Reshaping a nanobody against a grass protein

The target was a xylanase inhibitor N-terminal domain-containing protein from the BOP clade of grasses, or possibly one domain of it: MESKLQIISAFLLLFCLCRRGEALCSLSDLVVTQTTVPGQIADEPFYHVTVENRCICTQTDVKLSCAGFDSPMHVDPSIIRRDGDLCTLNDGGPVTNDRTVSFYYAGKTRVSFAPVSSTISCS

The starting nanobody was this: QVQLQESGGGLVQAGGSLRLSCAASGNISSFNFVGWYRQAPGKEREFVAGIFNGNTLYADSVKGRFTISRDNAKNTVYLQMNSLKPEDTAVYYCAAQRYGSAYDYWGQGTQVTVSS

Co-folded model of the target and the binder:
Amino acid sequence: MESKLQIISAFLLLFCLCRRGEALCSLSDLVVTQTTVPGQIADEPFYHVTVENRCICTQTDVKLSCAGFDSPMHVDPSIIRRDGDLCTLNDGGPVTNDRTVSFYYAGKTRVSFAPVSSTISCS
Amino acid sequence: QVQLQESGGGLVQAGGSLRLSCAASGNISSFNFVGWYRQAPGKEREFVAGIFNGNTLYADSVKGRFTISRDNAKNTVYLQMNSLKPEDTAVYYCAAQRYGSAYDYWGQGTQVTVSS
Repeated sequence: MESKLQIISAFLLLFCLCRRGEALCSLSDLVVTQTTVPGQIADEPFYHVTVENRCICTQTDVKLSCAGFDSPMHVDPSIIRRDGDLCTLNDGGPVTNDRTVSFYYAGKTRVSFAPVSSTISCS
Repeated sequence: QVQLQESGGGLVQAGGSLRLSCAASGNISSFNFVGWYRQAPGKEREFVAGIFNGNTLYADSVKGRFTISRDNAKNTVYLQMNSLKPEDTAVYYCAAQRYGSAYDYWGQGTQVTVSS
């Protein structure tokens, strides 16, 4: 009797922790950092953009605002792909807590990438 | 997936030279980016040198002193570090990104210590 209650209590606690993790995750846990990489590609400044997920839950289908993103060099569309003023990161694939996603681009002006939407998945 | 193993770090006097190596488990010719970052104690990790789409890039602080190269046949990336200064003291990390994937791969790092 007591052992079953302890097992049930432990299971309920684990379930609550999973739900709490989901409730604590939001789009704002995607942190975008952009730095100028020394040098130039095709006579334009070169940039490195990283997207870090600070939440334990995975975020997928990440869209970034990317108005003015027009890279004259080849940019792998599976890494970053523009559709209007939105860009799909990693072909909609996961950005996990322990793996940053990054891309490089060249351009006359720095593009202001910011998270717009994502799907949050805990488990 | 991709495993990266750095070597060649150590203790060297100012003005000396070291060559770092990064051996990759995957085919390095498929890398969109391969390069070196470093992190000194209490500081953020910073870009040192890289090869992106055949273009070599260097941080201003190392330009003219460091040379990045790769040998696709040996699946290895090199960082030749000359005229070393105490401010070059850091853990040096190899980093890579393959075509078709936005994920970054990192080695475990190798310590470089430059004494005055």

The site combined target strands bearing Phe46, His48, Val101, Ser102 and Tyr104 with loops around Pro38, Ile41, Met73, Asp76 and Arg99. The nanobody's CDR2 lay against the hydrophobic patch at Phe46, while CDR3 paired with the backbone of target Ser102. Both chains are numbered sequentially, without an antibody scheme. All structures and binding effects here were computed, and none was tested by experiment.

The first candidate combined Asn32→Phe, Tyr58→Trp and Tyr99→Phe, one in each CDR. Its predicted hold was neither firmer nor looser than that of the start, which remained the working design. Where Asn32 had grazed target Ile79, phenylalanine packed against target His74 and Tyr104, without evident profit. The other replacements stayed at the fringe.

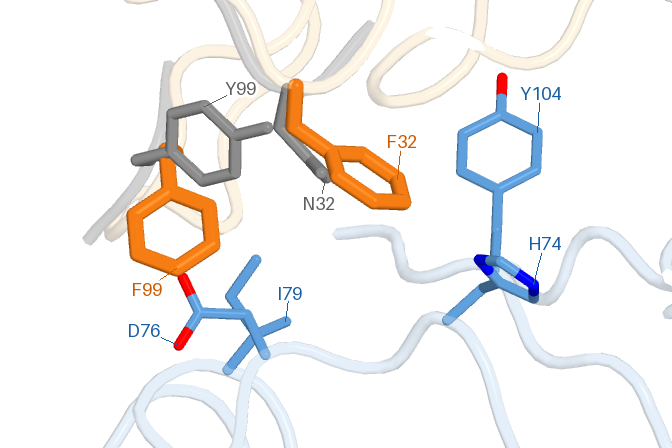
Asn32→Phe and Tyr99→Phe with target His74, Asp76, Ile79 and Tyr104, showing old side chains in gray, new ones in orange and the target in blue. These views use one predicted model apiece and draw its polar contacts as dashes; the text goes by what most predictions agree on, which may be fewer bonds.

Next came Asn55→Asp in CDR2, with Tyr99→Lys and Asp104→Glu in CDR3. This set was predicted to outperform the working design and took its place. The longer glutamate kept the hydrogen bond to target Ser102 and reached target His48, while its backbone paired with target Thr100. Framework Tyr37 also bonded to target Tyr104. Asp55 eased away from target Ile41, and Lys99 only brushed target Asp76. The glutamate's reach was a plausible explanation, but was never isolated.

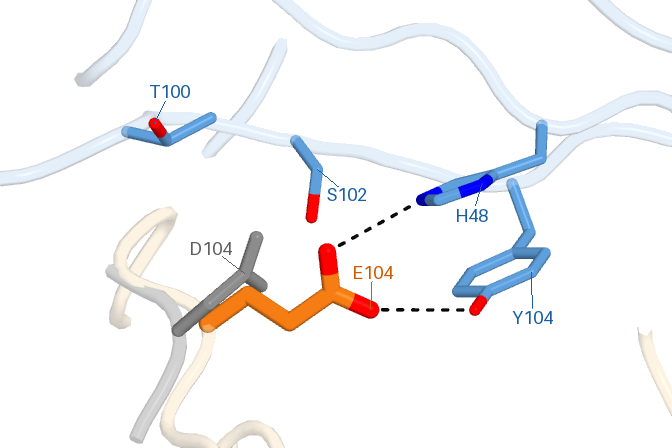
Asp104→Glu with target His48, Thr100, Ser102 and Tyr104.

A candidate carrying Phe33→Met, Leu57→Ala and Tyr103→Thr was expected to bind far worse. Met33 still met target Tyr104, and Ala57 still met target Ile41 and Phe46. The clearest loss was in CDR3, where Tyr103 had packed against target Arg99 and Val101 and bonded to the backbone of Pro94. The short threonine merely skimmed Arg99, though it need not have been solely responsible.

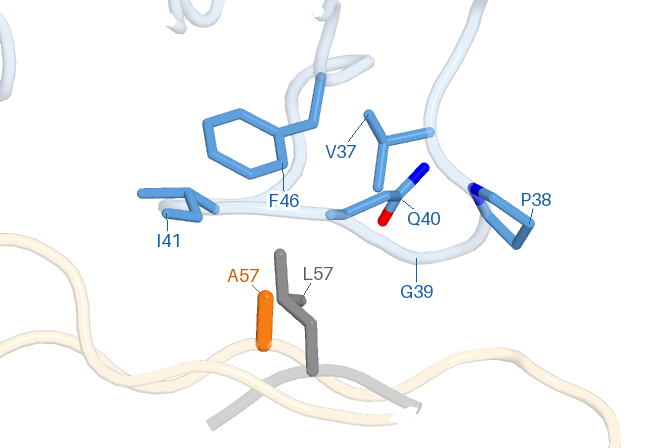
Leu57→Ala with target Val37, Pro38, Ile41 and Phe46.

With Ser101→Tyr in CDR3, the modeled hold was about as firm as the working design's. Serine had scarcely reached target Ile79. Tyrosine bonded to target Arg99, but binder Tyr105 lost its own bond there, suggesting an even trade.

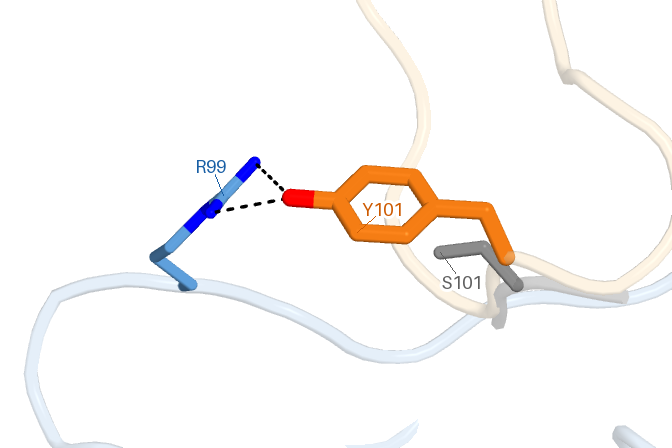
Ser101→Tyr with target Arg99.

The CDR3 set Gln97→Val, Ala102→Met and Tyr103→Gln was predicted to fall far below the working design. Valine could not reproduce Gln97's side-chain hydrogen bond to the backbone of target Ser102, and glutamine lacked Tyr103's ring. No reliable pose emerged, however, so the actual contacts were unknown.

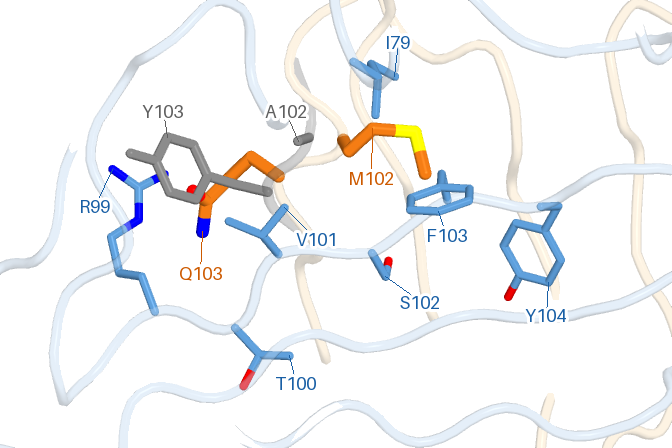
Ala102→Met and Tyr103→Gln, laid onto the earlier design's pose, with target Ile79, Arg99, Val101 and Ser102.

Ala102→Met alone was expected to bind worse. Methionine kept alanine's packing against target Ile79, Asn90 and Val101, preserved the backbone pairing, and even reached target Leu89. Yet binder residues 103, 104 and 105 lost hydrogen bonds to target Pro94, Thr100 and Arg99, respectively. The extra bulk probably nudged the neighboring stretch of CDR3 out of place.

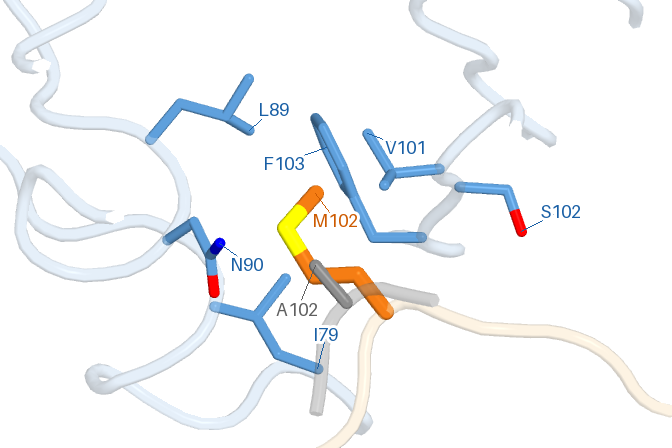
Ala102→Met with target Ile79, Leu89, Asn90 and Val101.

Judged against the working design, Lys99→Trp left the predicted hold essentially unchanged. The large ring settled against target Val75 and Asp76, where lysine had made little contact. Meanwhile binder Tyr103 let go of target Pro94 and Val101, and Glu104 lost its backbone pairing. The gains and losses seemed to cancel.

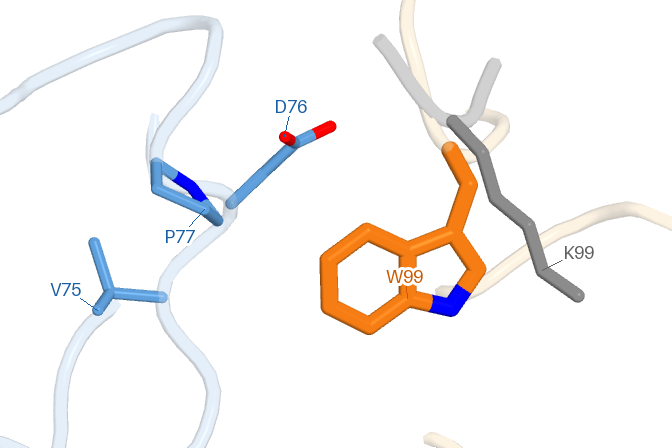
Lys99→Trp with target Val75, Asp76 and Pro77.

Tyr103→Leu was predicted to underperform the working design. Leucine still packed against target Arg99, but missed Val101 and had no hydroxyl to offer the backbone of Pro94. Binder Tyr105 also lost its bond to that arginine. With no new packing to compensate, hydrophobicity alone apparently could not stand in for tyrosine.

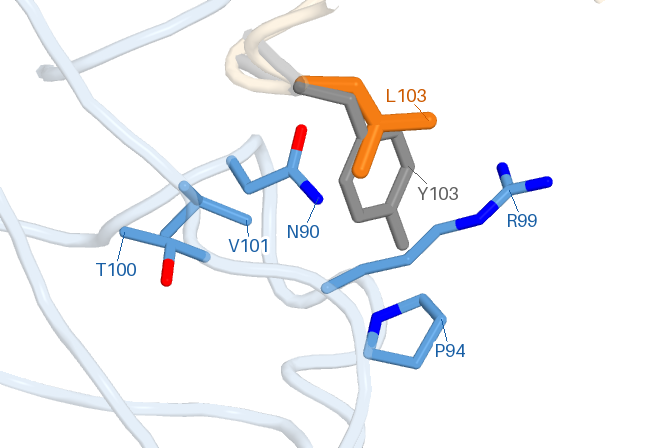
Tyr103→Leu with target Pro94, Arg99 and Val101.

The Tyr105→Gly candidate was expected to bind better, and it became the working design. Removing this CDR3 side chain gave up the hydrogen bond to target Arg99, and binder Glu104 lost its backbone pairing with target Thr100. Over in CDR1, however, Asn32 now packed against target Asp76 and bonded to it. Glycine may have let the nanobody settle differently, so that the benefit appeared elsewhere.

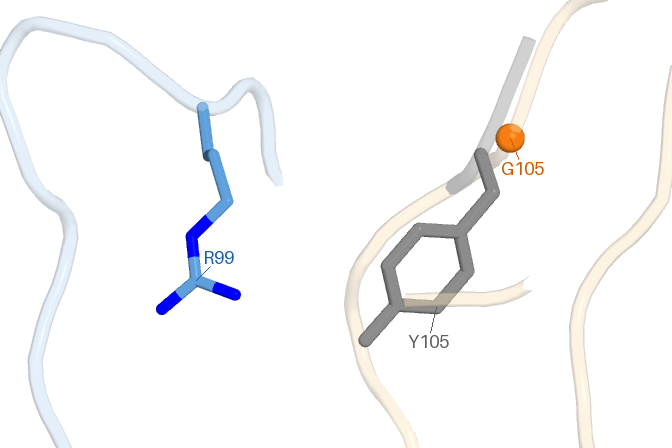
Tyr105→Gly with target Arg99.

Then came Leu57→Val, Arg98→Pro and Glu104→Ile. The modeled hold was firmer than the working design's, and all three were carried forward. In CDR2, valine retained target Ile41 and Phe46 and added Gly39. Isoleucine exchanged glutamate's hydrogen bonds to target His48 and Ser102 for packing across Ser102 and Tyr104. Position 98 had no lasting contact before or after, though proline may have stiffened CDR3. Some contacts elsewhere lapsed, and no single replacement could claim the gain.

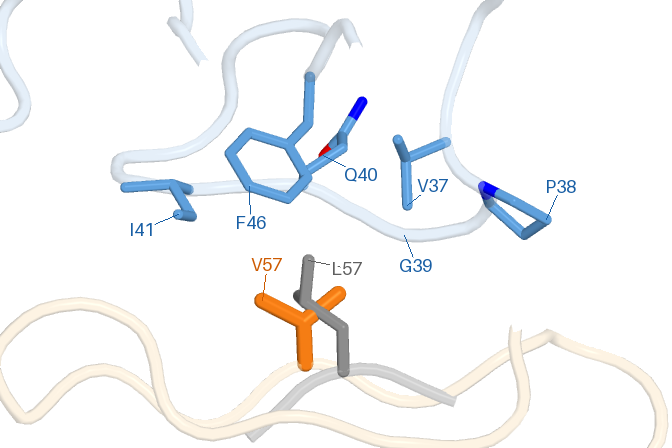
Leu57→Val with target Gly39, Ile41 and Phe46.

The set Phe52→Arg, Ala59→Lys and Ser101→Thr was predicted to underperform the working design badly, and gave no trustworthy pose. In CDR2, Phe52 had nestled among target Ile41, Phe46, Met73 and Tyr104, while Ala59 rested on target Pro38. Long, charged side chains plausibly suited neither nonpolar surface. Ser101 had been only marginally involved.

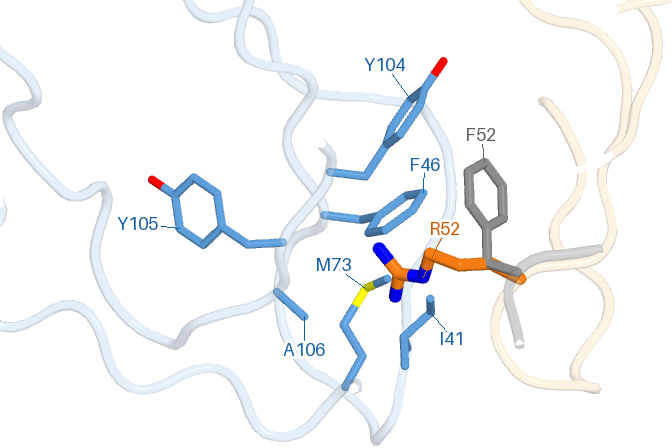
Phe52→Arg, laid onto the earlier design's pose, with target Ile41, Phe46, Met73 and Tyr104.

The candidate with Ala102→Val, Tyr103→Glu and Ile104→Gln was expected to bind far worse. Valine preserved alanine's contacts. Glu103 formed a salt bridge with target Arg99 and bonded to the backbone of Thr100, but abandoned Pro94 and Val101. Gln104 bonded to target Tyr104 while losing the packing on Ser102. Exposed polar bonds compete with water, which may be why they failed to repay the lost packing.

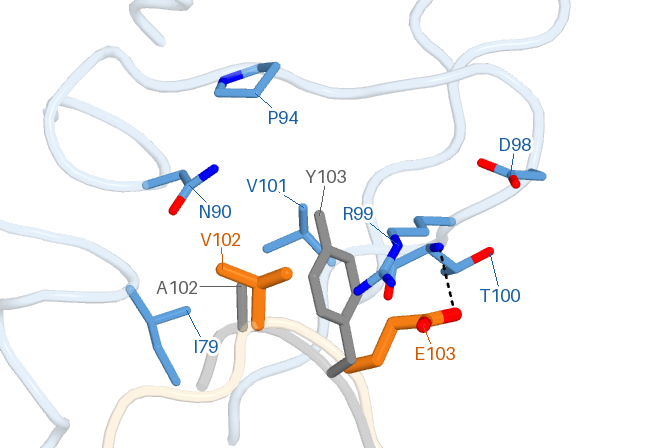
Ala102→Val and Tyr103→Glu with target Asn90, Pro94, Arg99, Thr100 and Val101.

With Phe52→Leu, the predicted hold was looser than the working design's. Leucine retained target Ile41, Phe46 and Tyr104 but exchanged Met73 for His74, to which binder Asp55 also bonded. A broad aromatic ring apparently filled this patch better than a branched aliphatic chain.

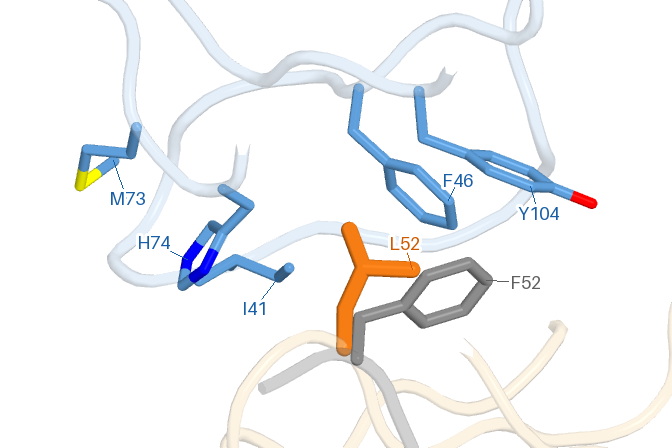
Phe52→Leu with target Ile41, Phe46, Met73, His74 and Tyr104.

Asn32→Gly was predicted to fall well short of the working design. Asparagine's hydrogen bond and packing with target Asp76 vanished, with nothing in their place. That supported the idea that this contact had become important. The earlier phenylalanine had been tolerated before the bond formed, and had supplied packing of its own.

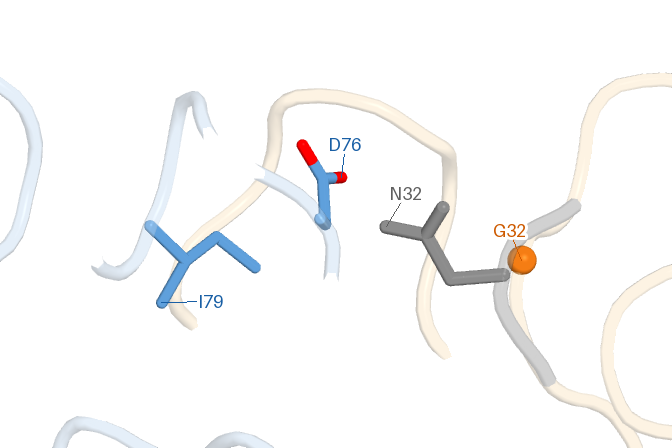
Asn32→Gly with target Asp76 and Ile79.

The Tyr58→Ser candidate was expected to bind about equally well. Both side chains only grazed target Pro38 and Gly39. Together with the earlier tryptophan, this suggested that size mattered little at this edge of CDR2.

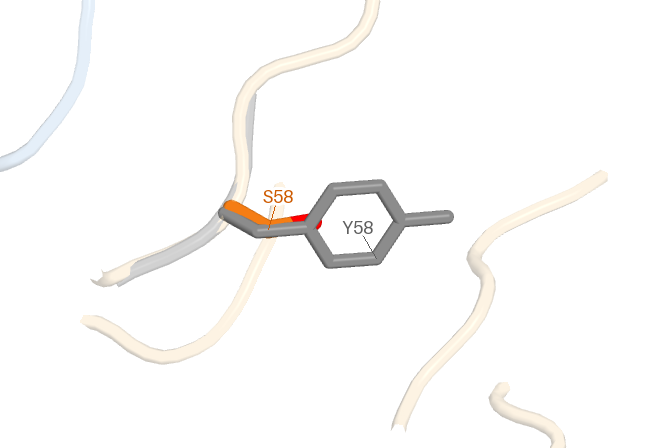
Tyr58→Ser, with no target residue near enough to be drawn.

For Phe52→Val, Lys99→Asp and Tyr103→Phe, the modeled hold was far looser than the working design's, with no dependable pose. Valine shrank the anchor at the hydrophobic patch, aspartate may have put a like charge near target Asp76, and phenylalanine lacked the hydroxyl that had bonded to target Pro94. Their effects could not be separated.

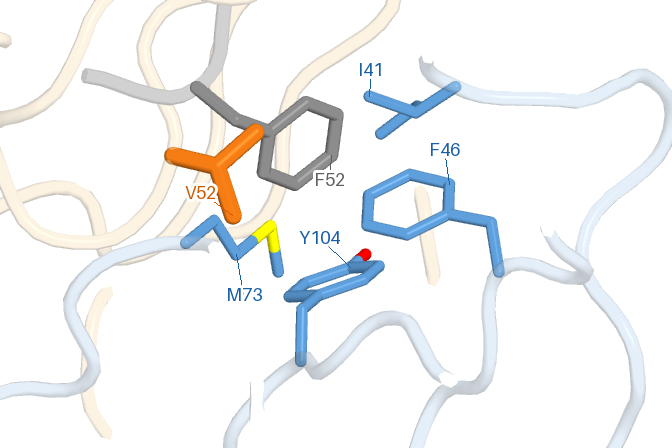
Phe52→Val with target Ile41, Phe46, Met73 and Tyr104.

The best design overall thus carried Asp55, Val57, Pro98, Lys99, Ile104 and Gly105. It was predicted to bind far better than the start, with a confidently modeled interface: QVQLQESGGGLVQAGGSLRLSCAASGNISSFNFVGWYRQAPGKEREFVAGIFNGDTVYADSVKGRFTISRDNAKNTVYLQMNSLKPEDTAVYYCAAQPKGSAYIGWGQGTQVTVSS

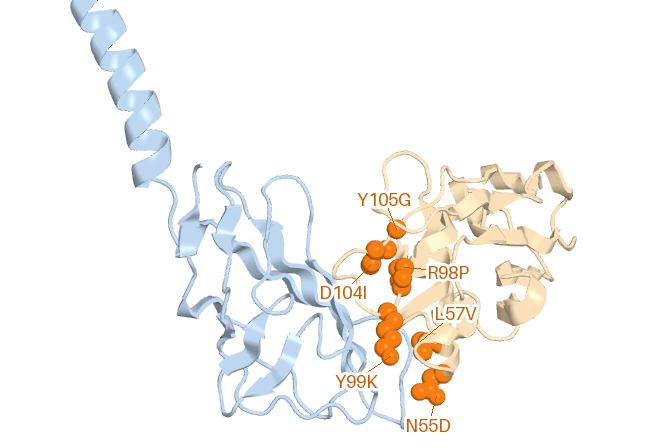
The final complex, with the target in pale blue, the nanobody in pale orange and side chains that differ from the start as orange spheres.

In the end, the predictions favored an aromatic Phe52 on the target's Ile41, Phe46, Met73 and Tyr104 patch, flanked by nonpolar Val57 and Ala59. In CDR3 they favored a small Ala102 paired with the backbone of target Ser102, and Tyr103 with its ring against target Arg99 and Val101 and its hydroxyl toward Pro94. Gln97 and Ile104 completed that surface, though neither was tested alone. Glycine was preferred to tyrosine at binder position 105, and Asn32 then supplied a valuable polar partner for target Asp76. Binder positions 58, 99 and 101 allowed some variety. The predictions argued against bulk at binder position 102, against stripping the side chain from position 32, and against trading the rings at 52 and 103 for smaller or charged groups.